# Antibody Fv variants against an Hsp20/alpha crystallin family protein

The target is an Hsp20/alpha crystallin family protein from Actinomycetota, possibly a single domain of it. The binding site spans several beta strands and nearby loops, mixing nonpolar and charged side chains.

Target sequence: MPRRDLYVDWSRTRYVTRRESGFSPNIDVYYCGEPQRAIVKVDLAGVKLSEVGIEVSGRHLAIIGERHVQETEGRVYQQVEIPSGQFRRVVEFQVEVDAEAASATYEDGILRIELPLRDPSETTRRVPIGRK

Starting Fv: VH: EVQLVQSGAEVKKPGSSVKVSCKASGGSLLDYVISWVRQAPGQGLEWMGGIIPLFGTTNYAQKFQGRVTITADESTSTAYMELSSLRSEDTAVYYCARRRFSIIKDGYESWGQGTLVTVSS VL: NFMLTQPHSVSESPGKTVTISCTRSSGSIGRGSVYWYQQRPGSAPTTVIYRNKYRPSGVPDRFSGSIDSSSNSASLTISGLKTEDEADYYCQSRDKSRGLSVFGGGTKLTVL

Structure prediction before any mutation:
């Protein structure tokens, strides 16, 4: 007579179907003054860094990738709140950033991207994006 | 494995325009940077410009500024390069190439087969 | 804007080592990453070095890349040359902030 006094009655549990629809990871974006730079923190818990794509150009940053869910047959979900699937997030900064000087670290599921700001007061006038 | 398939060869008269297509099989263009590179007969590779469809931005080499237009259509997974005011020196093989957004592997992952454009009177 | 200068041609015997240079005309070579492409006759280019020194999967380890800040140049080195290495080789560098790219003039490698 196994576990009659310690069981959950599955006949009364409402099932939640897991759905992979992709997601947009949460981010923080802020600026620091010494040196002047943008900092972007991306919550990518459960994502392997090797599966993350980053592109920086001008005033844009993209973070792409996929958070995988290992499916096991026989699961009965009570709650499904952790998003999964492909993700894509774009950040547009208020100033141009120096993509060649960018750096990133990944620790505890947080991707931290540091982007030095480009100096808008360059001594040599050029025709940059958006001048004229 | 994803392939880039370009439109067929074209013969054009000076002063006209040509529009070359580059269709990606599978996948979204939004994860890629698409570049156009040409090669005149017996010459080297020349970068013309590129598009980042996710940002909606294009960049062109100064030599082609004003004559080249690069676009992308996500619904058909197709990028386009249009070159106007054609001259005989524009005779070349035109390649599309793409690279995925990546910190680690950011070289061109694939190239189209090339499209020969011949400009002759 | 900058230019990348390569020798027009180089040649060397099978089993030997060749180095192809790529010199940047203005700004630091270290500011942009350098990429190397191999192009055989009648074919589209393929990547043999990305980000100065890394090889894509399937590229033999006899291909190597380096940069030298003092000469403002990059180098592709191919050791243990094989006849199948005969091809044109191009360097490339990008200005990621402006989204611009520049190819070198190309180097024809002949394996004699």
């Amino acid at each position: 007579m196994p576990r009659r006094d310690l069981y959950v009655d599955w006949s009364r549990t409402r099932y939640v179907t897991r759905r992979e629809s992709g997601f947009s990871p949460n981010i923080d974006v802020y600026y620091c003054g010494e040196p002047q730079r943008a900092i972007v923190k991306v919550d990518l818990a459960g994502v392997k860094l090797s599966e993350v794509g980053i592109e920086v150009s001008g005033r844009h940053l993209a973070i792409i990738g996929e958070r995988h869910v290992q499916e096991t047959e026989g699961r009965v979900y009570q709650q499904v709140e952790i998003p999964s699937g492909q993700f894509r997030r774009v950040v547009e900064f208020q100033v141009e950033v120096d993509a060649e000087a960018a750096s990133a670290t990944y620790e505890d599921g947080i991707l931290r991207i540091e982007l030095p700001l480009r100096d808008p007061s360059e001594t040599t006038r050029r025709v940059p994006i958006g001048r004229k | 494995e994803v392939q880039l398939v370009q439109s067929g060869a074209e013969v054009k008269k000076p002063g006209s325009s040509v529009k070359v297509s580059c269709k990606a099989s599978g996948g979204s263009l939004l994860d890629y940077v698409i570049s156009w590179v040409r090669q005149a007969p017996g010459q080297g590779l020349e970068w013309m410009g590129g598009i980042i469809p996710l940002f909606g931005t294009t960049n062109y080499a100064q030599k082609f500024q004003g004559r080249v237009t690069i676009t992308a259509d996500e619904s058909t997974s197709t990028a386009y390069m249009e070159l106007s005011s054609l001259r005989s020196e524009d005779t070349a093989v035109y390649y599309c190439a793409r690279r995925r957004f990546s910190i680690i592997k950011d070289g061109y992952e694939s190239w189209g087969q090339g499209t020969l454009v011949t400009v002759s009177s | 804007n900058f230019m990348l200068t390569q020798p027009h041609s180089v040649s060397e015997s099978p089993g030997k080592t060749v180095t192809i240079s790529c010199t940047r005309s203005s700004g630091s070579i270290g500011r942009g990453s350098v990429y190397w492409y191999q192009q055989r006759p009648g074919s589209a280019p393929t990547t043999v070095i990305y980000r100065n020194k890394y090889r894509p999967s399937g590229v033999p380890d006899r291909f190597s890349g380096s940069i030298d800040s003092s000469s403002n140049s990059a180098s592709l080195t191919i050791s243990g040359l094989k006849t199948e290495d005969e091809a044109d080789y191009y360097c490339q560098s990008r200005d990621k902030s402006r989204g611009l790219s520049v190819f070198g003039g190309g180097t024809k490698l002949t394996v004699l």

All structures and outcomes here are computed predictions, and none has been checked in the laboratory. Binder residues are labelled HC (heavy chain) or LC (light chain), and unlabelled residues belong to the target. Numbering is sequential along each chain and follows no antibody scheme. Each variant is compared with its parent, the best design up to that point.

## HC CDR3 and the strand surface

HC p.Phe101Leu gives a far lower predicted affinity. In the parent, HC Phe101 lies against Gly53, Glu55, Ala62 and Ile64. The variant cannot be placed reliably on the target, so its contacts are unknown, but leucine may cover this patch less well than a flat ring.

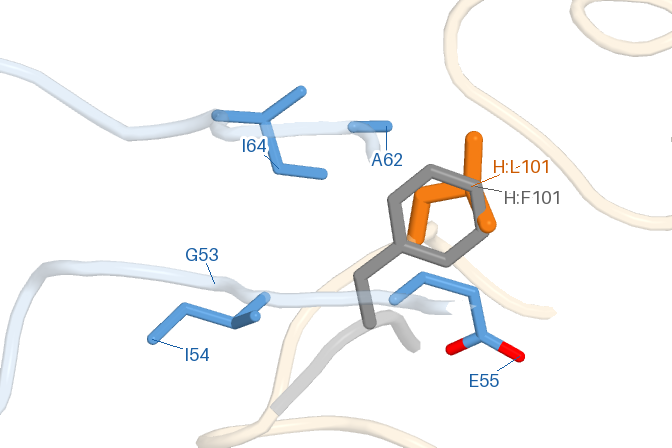
HC p.Phe101Leu, with the old side chain in gray, the new one in orange, and target Gly53, Glu55, Ala62 and Ile64 among the residues in blue. These views use one predicted model apiece and draw its polar contacts as dashes; the discussion ignores those that don't recur across predictions.

With HC p.Ser102Gly and LC p.Arg98Ser together, predicted affinity is much lower. The parent's HC Ser102 only grazes Gly53 and Ile54, while LC Arg98 sits near the similarly charged Arg118. No dependable binding arrangement emerges for the variant. Glycine may loosen the HC loop, but the two effects cannot be separated.

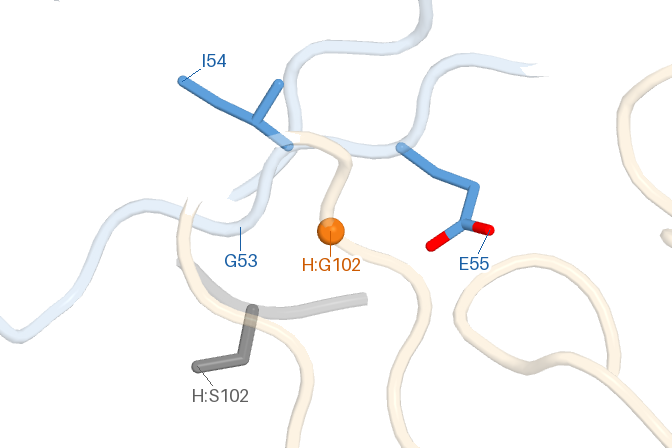
HC p.Ser102Gly, overlaid on the parent's pose beside Gly53, Ile54 and Glu55.

Pairing HC p.Phe101Leu with LC p.Arg98Ser also leaves predicted affinity far lower. The pair removes the ring beside Ala62 and Ile64 and the positive charge near Arg118, and the modelled placement is again uncertain. Any relief of repulsion is evidently too little to offset the leucine.

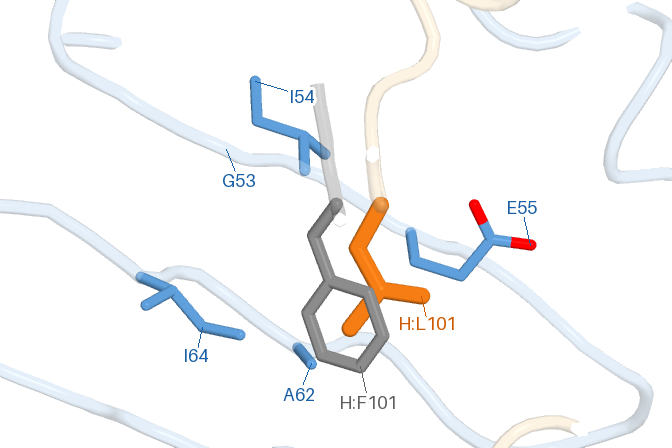
HC p.Phe101Leu in the paired variant, near Gly53, Glu55, Ala62 and Ile64.

For HC p.Phe101Tyr, predicted affinity is much lower than the parent's. Tyrosine keeps the ring but adds a hydroxyl, which may lack room or a hydrogen-bond partner near Ala62 and Ile64. There is no trustworthy pose to confirm this, and the starting Fv remains the parent.

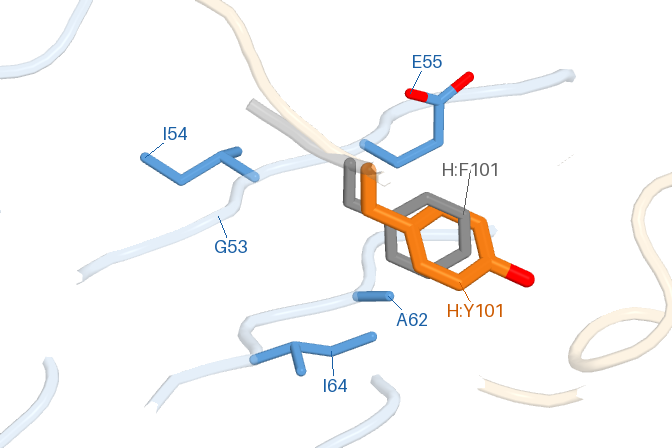
HC p.Phe101Tyr beside Gly53, Ile54, Glu55, Ala62 and Ile64.

## The HC loops across the strands

HC p.Phe55Leu has a higher predicted affinity. The phenylalanine spreads over Glu55, Ser57, His60, Leu61, Ala62 and Val90, whereas leucine keeps to His60, Ala62 and Val90. The Fv shifts, and HC Ser102 gains a backbone-to-backbone hydrogen bond with Ile54. The smaller side chain may let HC CDR3 settle against the strand. This variant becomes the parent.

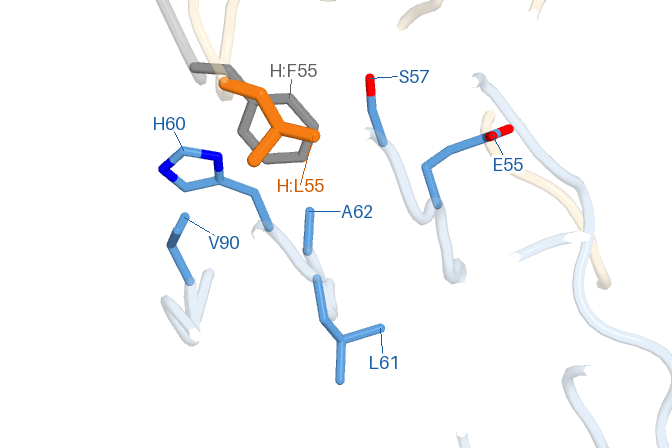
HC p.Phe55Leu with Glu55, Ser57, His60, Leu61, Ala62 and Val90.

When HC p.Leu30Asp is combined with HC p.Ile104Arg, predicted affinity is far lower. HC Asp30 keeps the leucine's contact with Arg88 and adds a salt bridge. HC Arg104 rests on Glu51, Val52 and Gly53 and hydrogen-bonds to the Glu51 backbone, where isoleucine only brushes Ser50 and Val52. However, Arg88 loses its salt bridge to HC Asp31 and its packing with HC Leu54. That disruption may outweigh the gains, though neither replacement can be blamed alone.

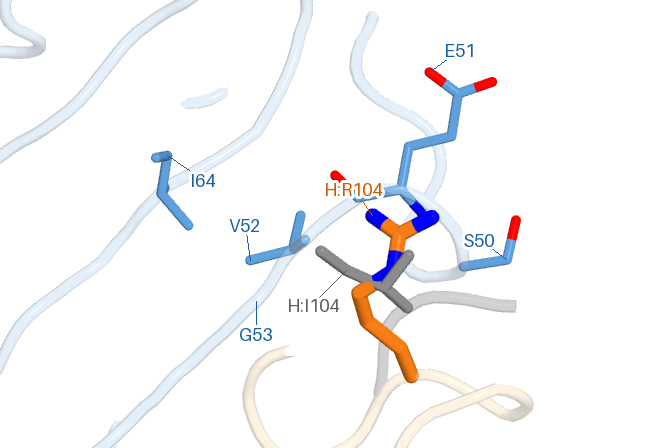
HC p.Ile104Arg near Ser50, Glu51, Val52 and Gly53.

HC p.Phe101Val sends predicted affinity much lower. Valine still meets Gly53, Ile54, Glu55 and Ile64 but no longer reaches Ala62, and the bond between HC Ser102 and Ile54 disappears. New contacts elsewhere, including a backbone hydrogen bond between HC Ile103 and Val52, do not compensate. Taken with leucine and tyrosine, this suggests that the patch needs both the reach and the nonpolar tip of phenylalanine.

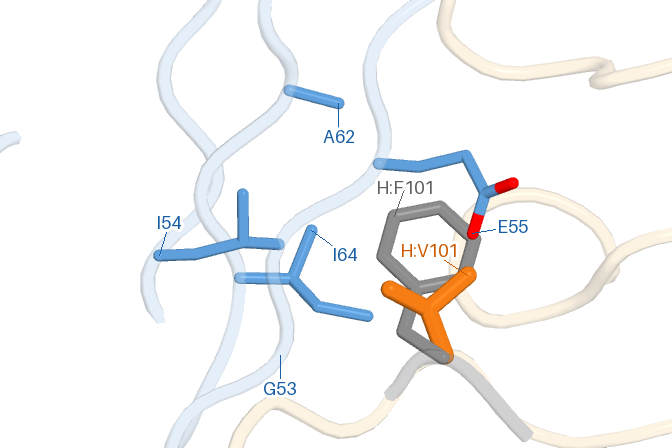
HC p.Phe101Val with Gly53, Ile54, Glu55, Ala62 and Ile64.

The variant carrying HC p.Thr57Arg and HC p.Ile104Leu shows higher predicted affinity. Threonine scarcely reaches Ser57, while the longer arginine hydrogen-bonds to it and lies along both Ser57 and His60. HC Leu104 trades the isoleucine's glancing contacts for packing against Leu49 and Ser50. Next to it, HC Ile103 gains contact with Leu111 and a backbone bond with Val52, as HC Ser102 loses its bond with Ile54. Either replacement could account for the gain, and both are carried forward.

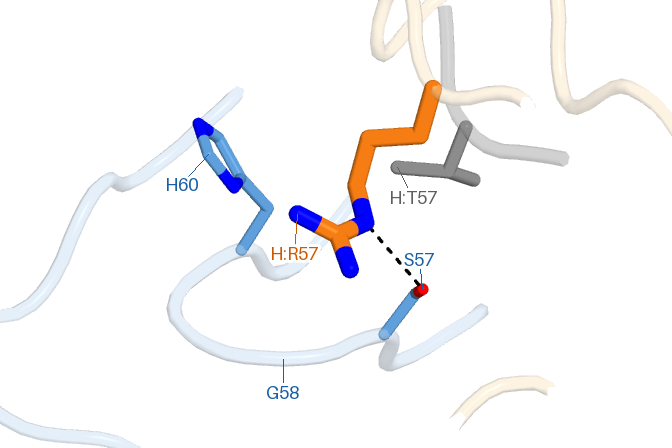
HC p.Thr57Arg beside Ser57, Gly58 and His60.

## Around Glu55, Arg88 and Val52

HC p.Val33Thr with LC p.Lys96Ser leaves predicted affinity about the same. HC Thr33 loses most of the valine's contact with Glu55. The parent's LC Lys96 has a salt bridge with Glu55 and a backbone hydrogen bond to Glu100, whereas serine just hydrogen-bonds to Glu100. LC Ser97 also gains a backbone bond with Gly58. Losses and gains may cancel, and the parent is retained.

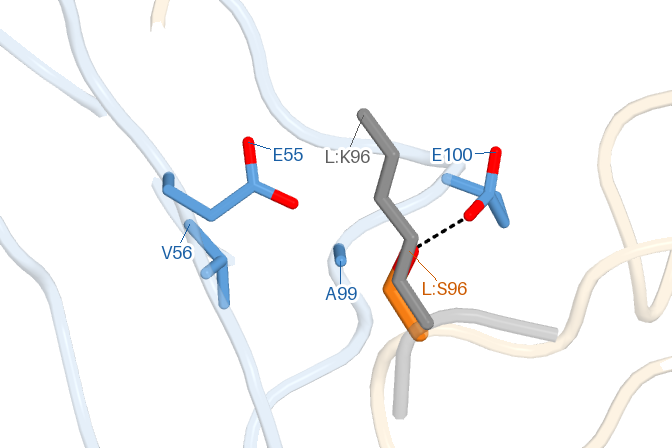
LC p.Lys96Ser with Glu55, Val56, Ala99 and Glu100.

After HC p.Leu54His, predicted affinity is far lower. Leucine sits against Arg88 and Val90, and the histidine variant has no reliable modelled position. A rigid, polar ring probably suits the valine and the arginine's hydrocarbon stem poorly.

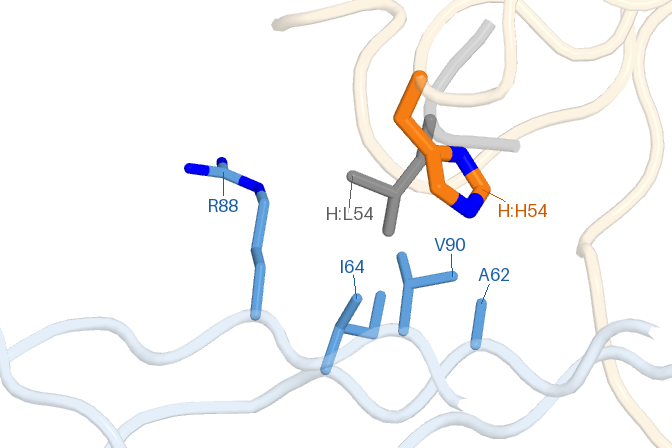
HC p.Leu54His, overlaid on the parent's pose near Ala62, Ile64, Arg88 and Val90.

HC p.Ile103Gly yields higher predicted affinity. Isoleucine contacts Leu49, Val52, Ile54 and Leu111 and pairs with the Val52 backbone, while glycine merely skims Ser50 and Val52. HC Leu104 also loses Leu49, and LC Ser97 its bond to the Ala99 backbone. In exchange, HC Ser102 regains its backbone pairing with Ile54 and hydrogen-bonds to Glu55 through both backbone and side chain. Glycine's flexibility plausibly lets the loop form these bonds, which seem to outweigh the lost packing. This variant is the new parent.

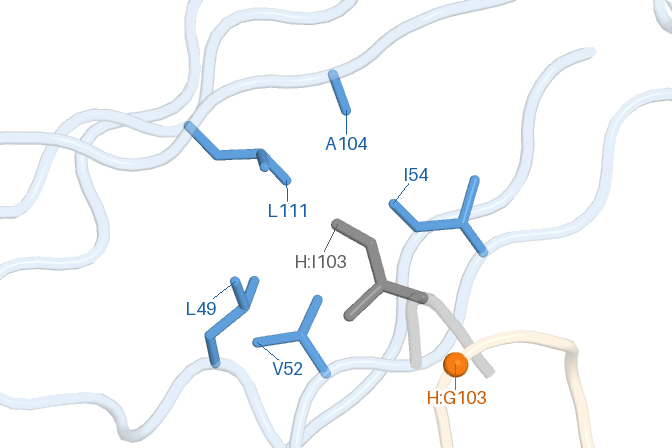
HC p.Ile103Gly near Leu49, Val52, Ile54 and Leu111.

With HC p.Gly103Leu, predicted affinity is lower. Leucine restores the packing against Leu49, Val52, Ile54 and Leu111 and the Val52 backbone bond, but HC Ser102 loses its bonds to Ile54 and Glu55. Both bulky side chains tried here thus appear to compete with the serine's hydrogen bonding. Glycine stays.

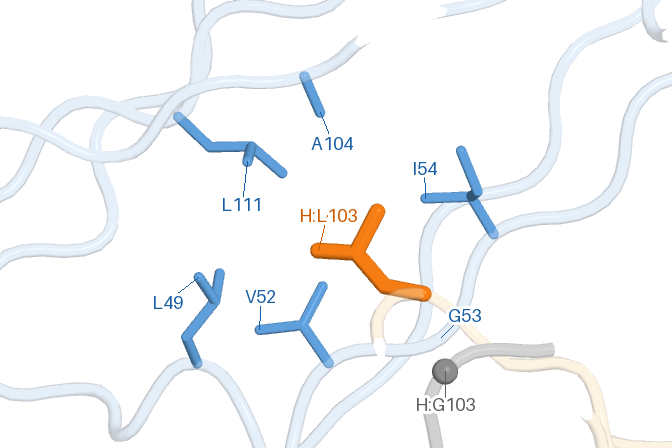
HC p.Gly103Leu near Leu49, Val52, Ile54 and Leu111.

## LC CDR3 and the Glu100 loop

LC p.Asp95Asn makes little difference to predicted affinity. The aspartate lies near Glu100, another negative charge, and the neutral asparagine makes only faint contact there. The repulsion is probably weak, and the replacement is not kept.

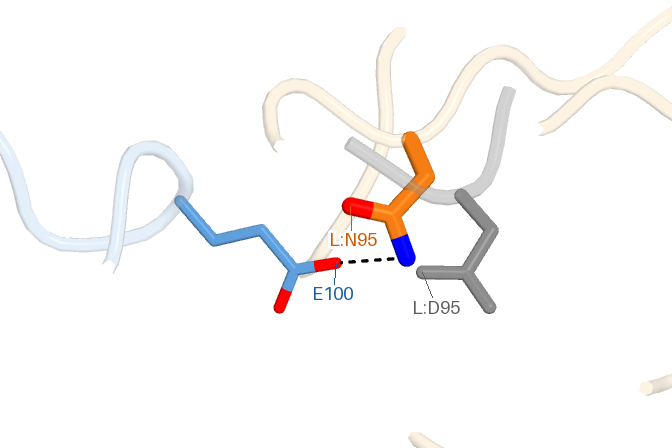
LC p.Asp95Asn beside Glu100.

For LC p.Ser97Lys, predicted affinity is essentially unchanged. Serine lightly touches Glu100 and Arg118. Lysine also approaches Asp98 and Glu122 but forms no salt bridge, and LC Lys96 loses its backbone bond to Glu100. The added charge seems to find no firm partner, and the parent stands.

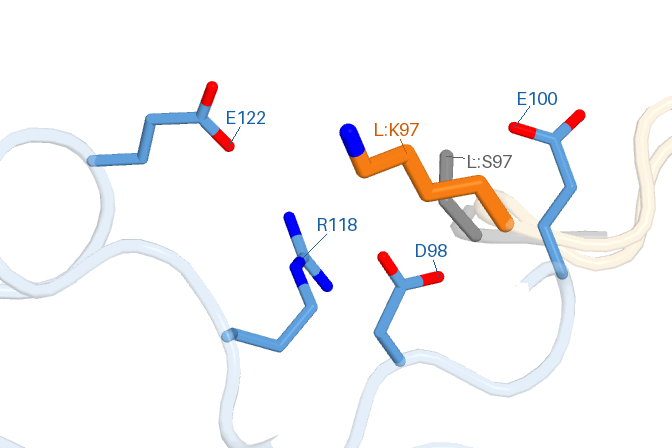
LC p.Ser97Lys with Asp98, Glu100, Arg118 and Glu122.

## The whole interface

The best design overall carries HC p.Phe55Leu, HC p.Thr57Arg, HC p.Ile103Gly and HC p.Ile104Leu. Its predicted affinity is far higher than that of the starting Fv, and its interface is modelled with confidence.

Final Fv: VH: EVQLVQSGAEVKKPGSSVKVSCKASGGSLLDYVISWVRQAPGQGLEWMGGIIPLLGRTNYAQKFQGRVTITADESTSTAYMELSSLRSEDTAVYYCARRRFSGLKDGYESWGQGTLVTVSS VL: NFMLTQPHSVSESPGKTVTISCTRSSGSIGRGSVYWYQQRPGSAPTTVIYRNKYRPSGVPDRFSGSIDSSSNSASLTISGLKTEDEADYYCQSRDKSRGLSVFGGGTKLTVL

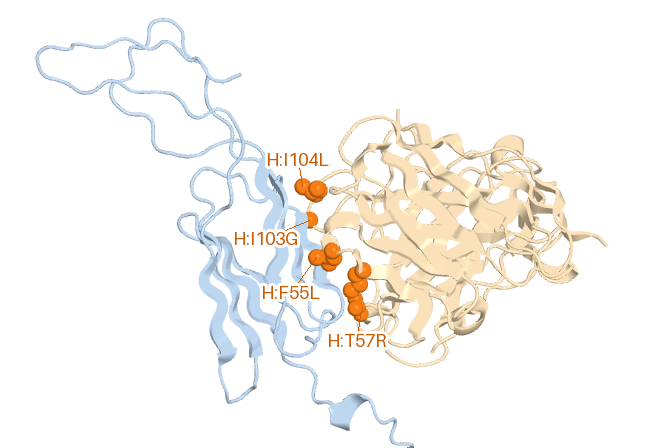
The final complex, with the target in pale blue, the binder in pale orange, and side chains that differ from the start as orange spheres.

The predictions favor an interface carried by the HC loops on the target's strands. They call for phenylalanine at HC 101 over Gly53, Ala62 and Ile64, and leucines at HC 54 and HC 55 around Val90. They also favor glycine at HC 103, beside an HC Ser102 that hydrogen-bonds to Ile54 and Glu55. HC Arg57 and HC Leu104 are supported only as a pair. Salt bridges from HC Asp31 to Arg88 and from HC Arg99 to Glu55 are present in the final model, though neither binder residue is varied.

The models disfavor leucine, valine or tyrosine at HC 101, histidine at HC 54, bulky aliphatic side chains at HC 103, and HC Asp30 combined with HC Arg104. The LC charge replacements tried near Glu100 offer no clear predicted benefit.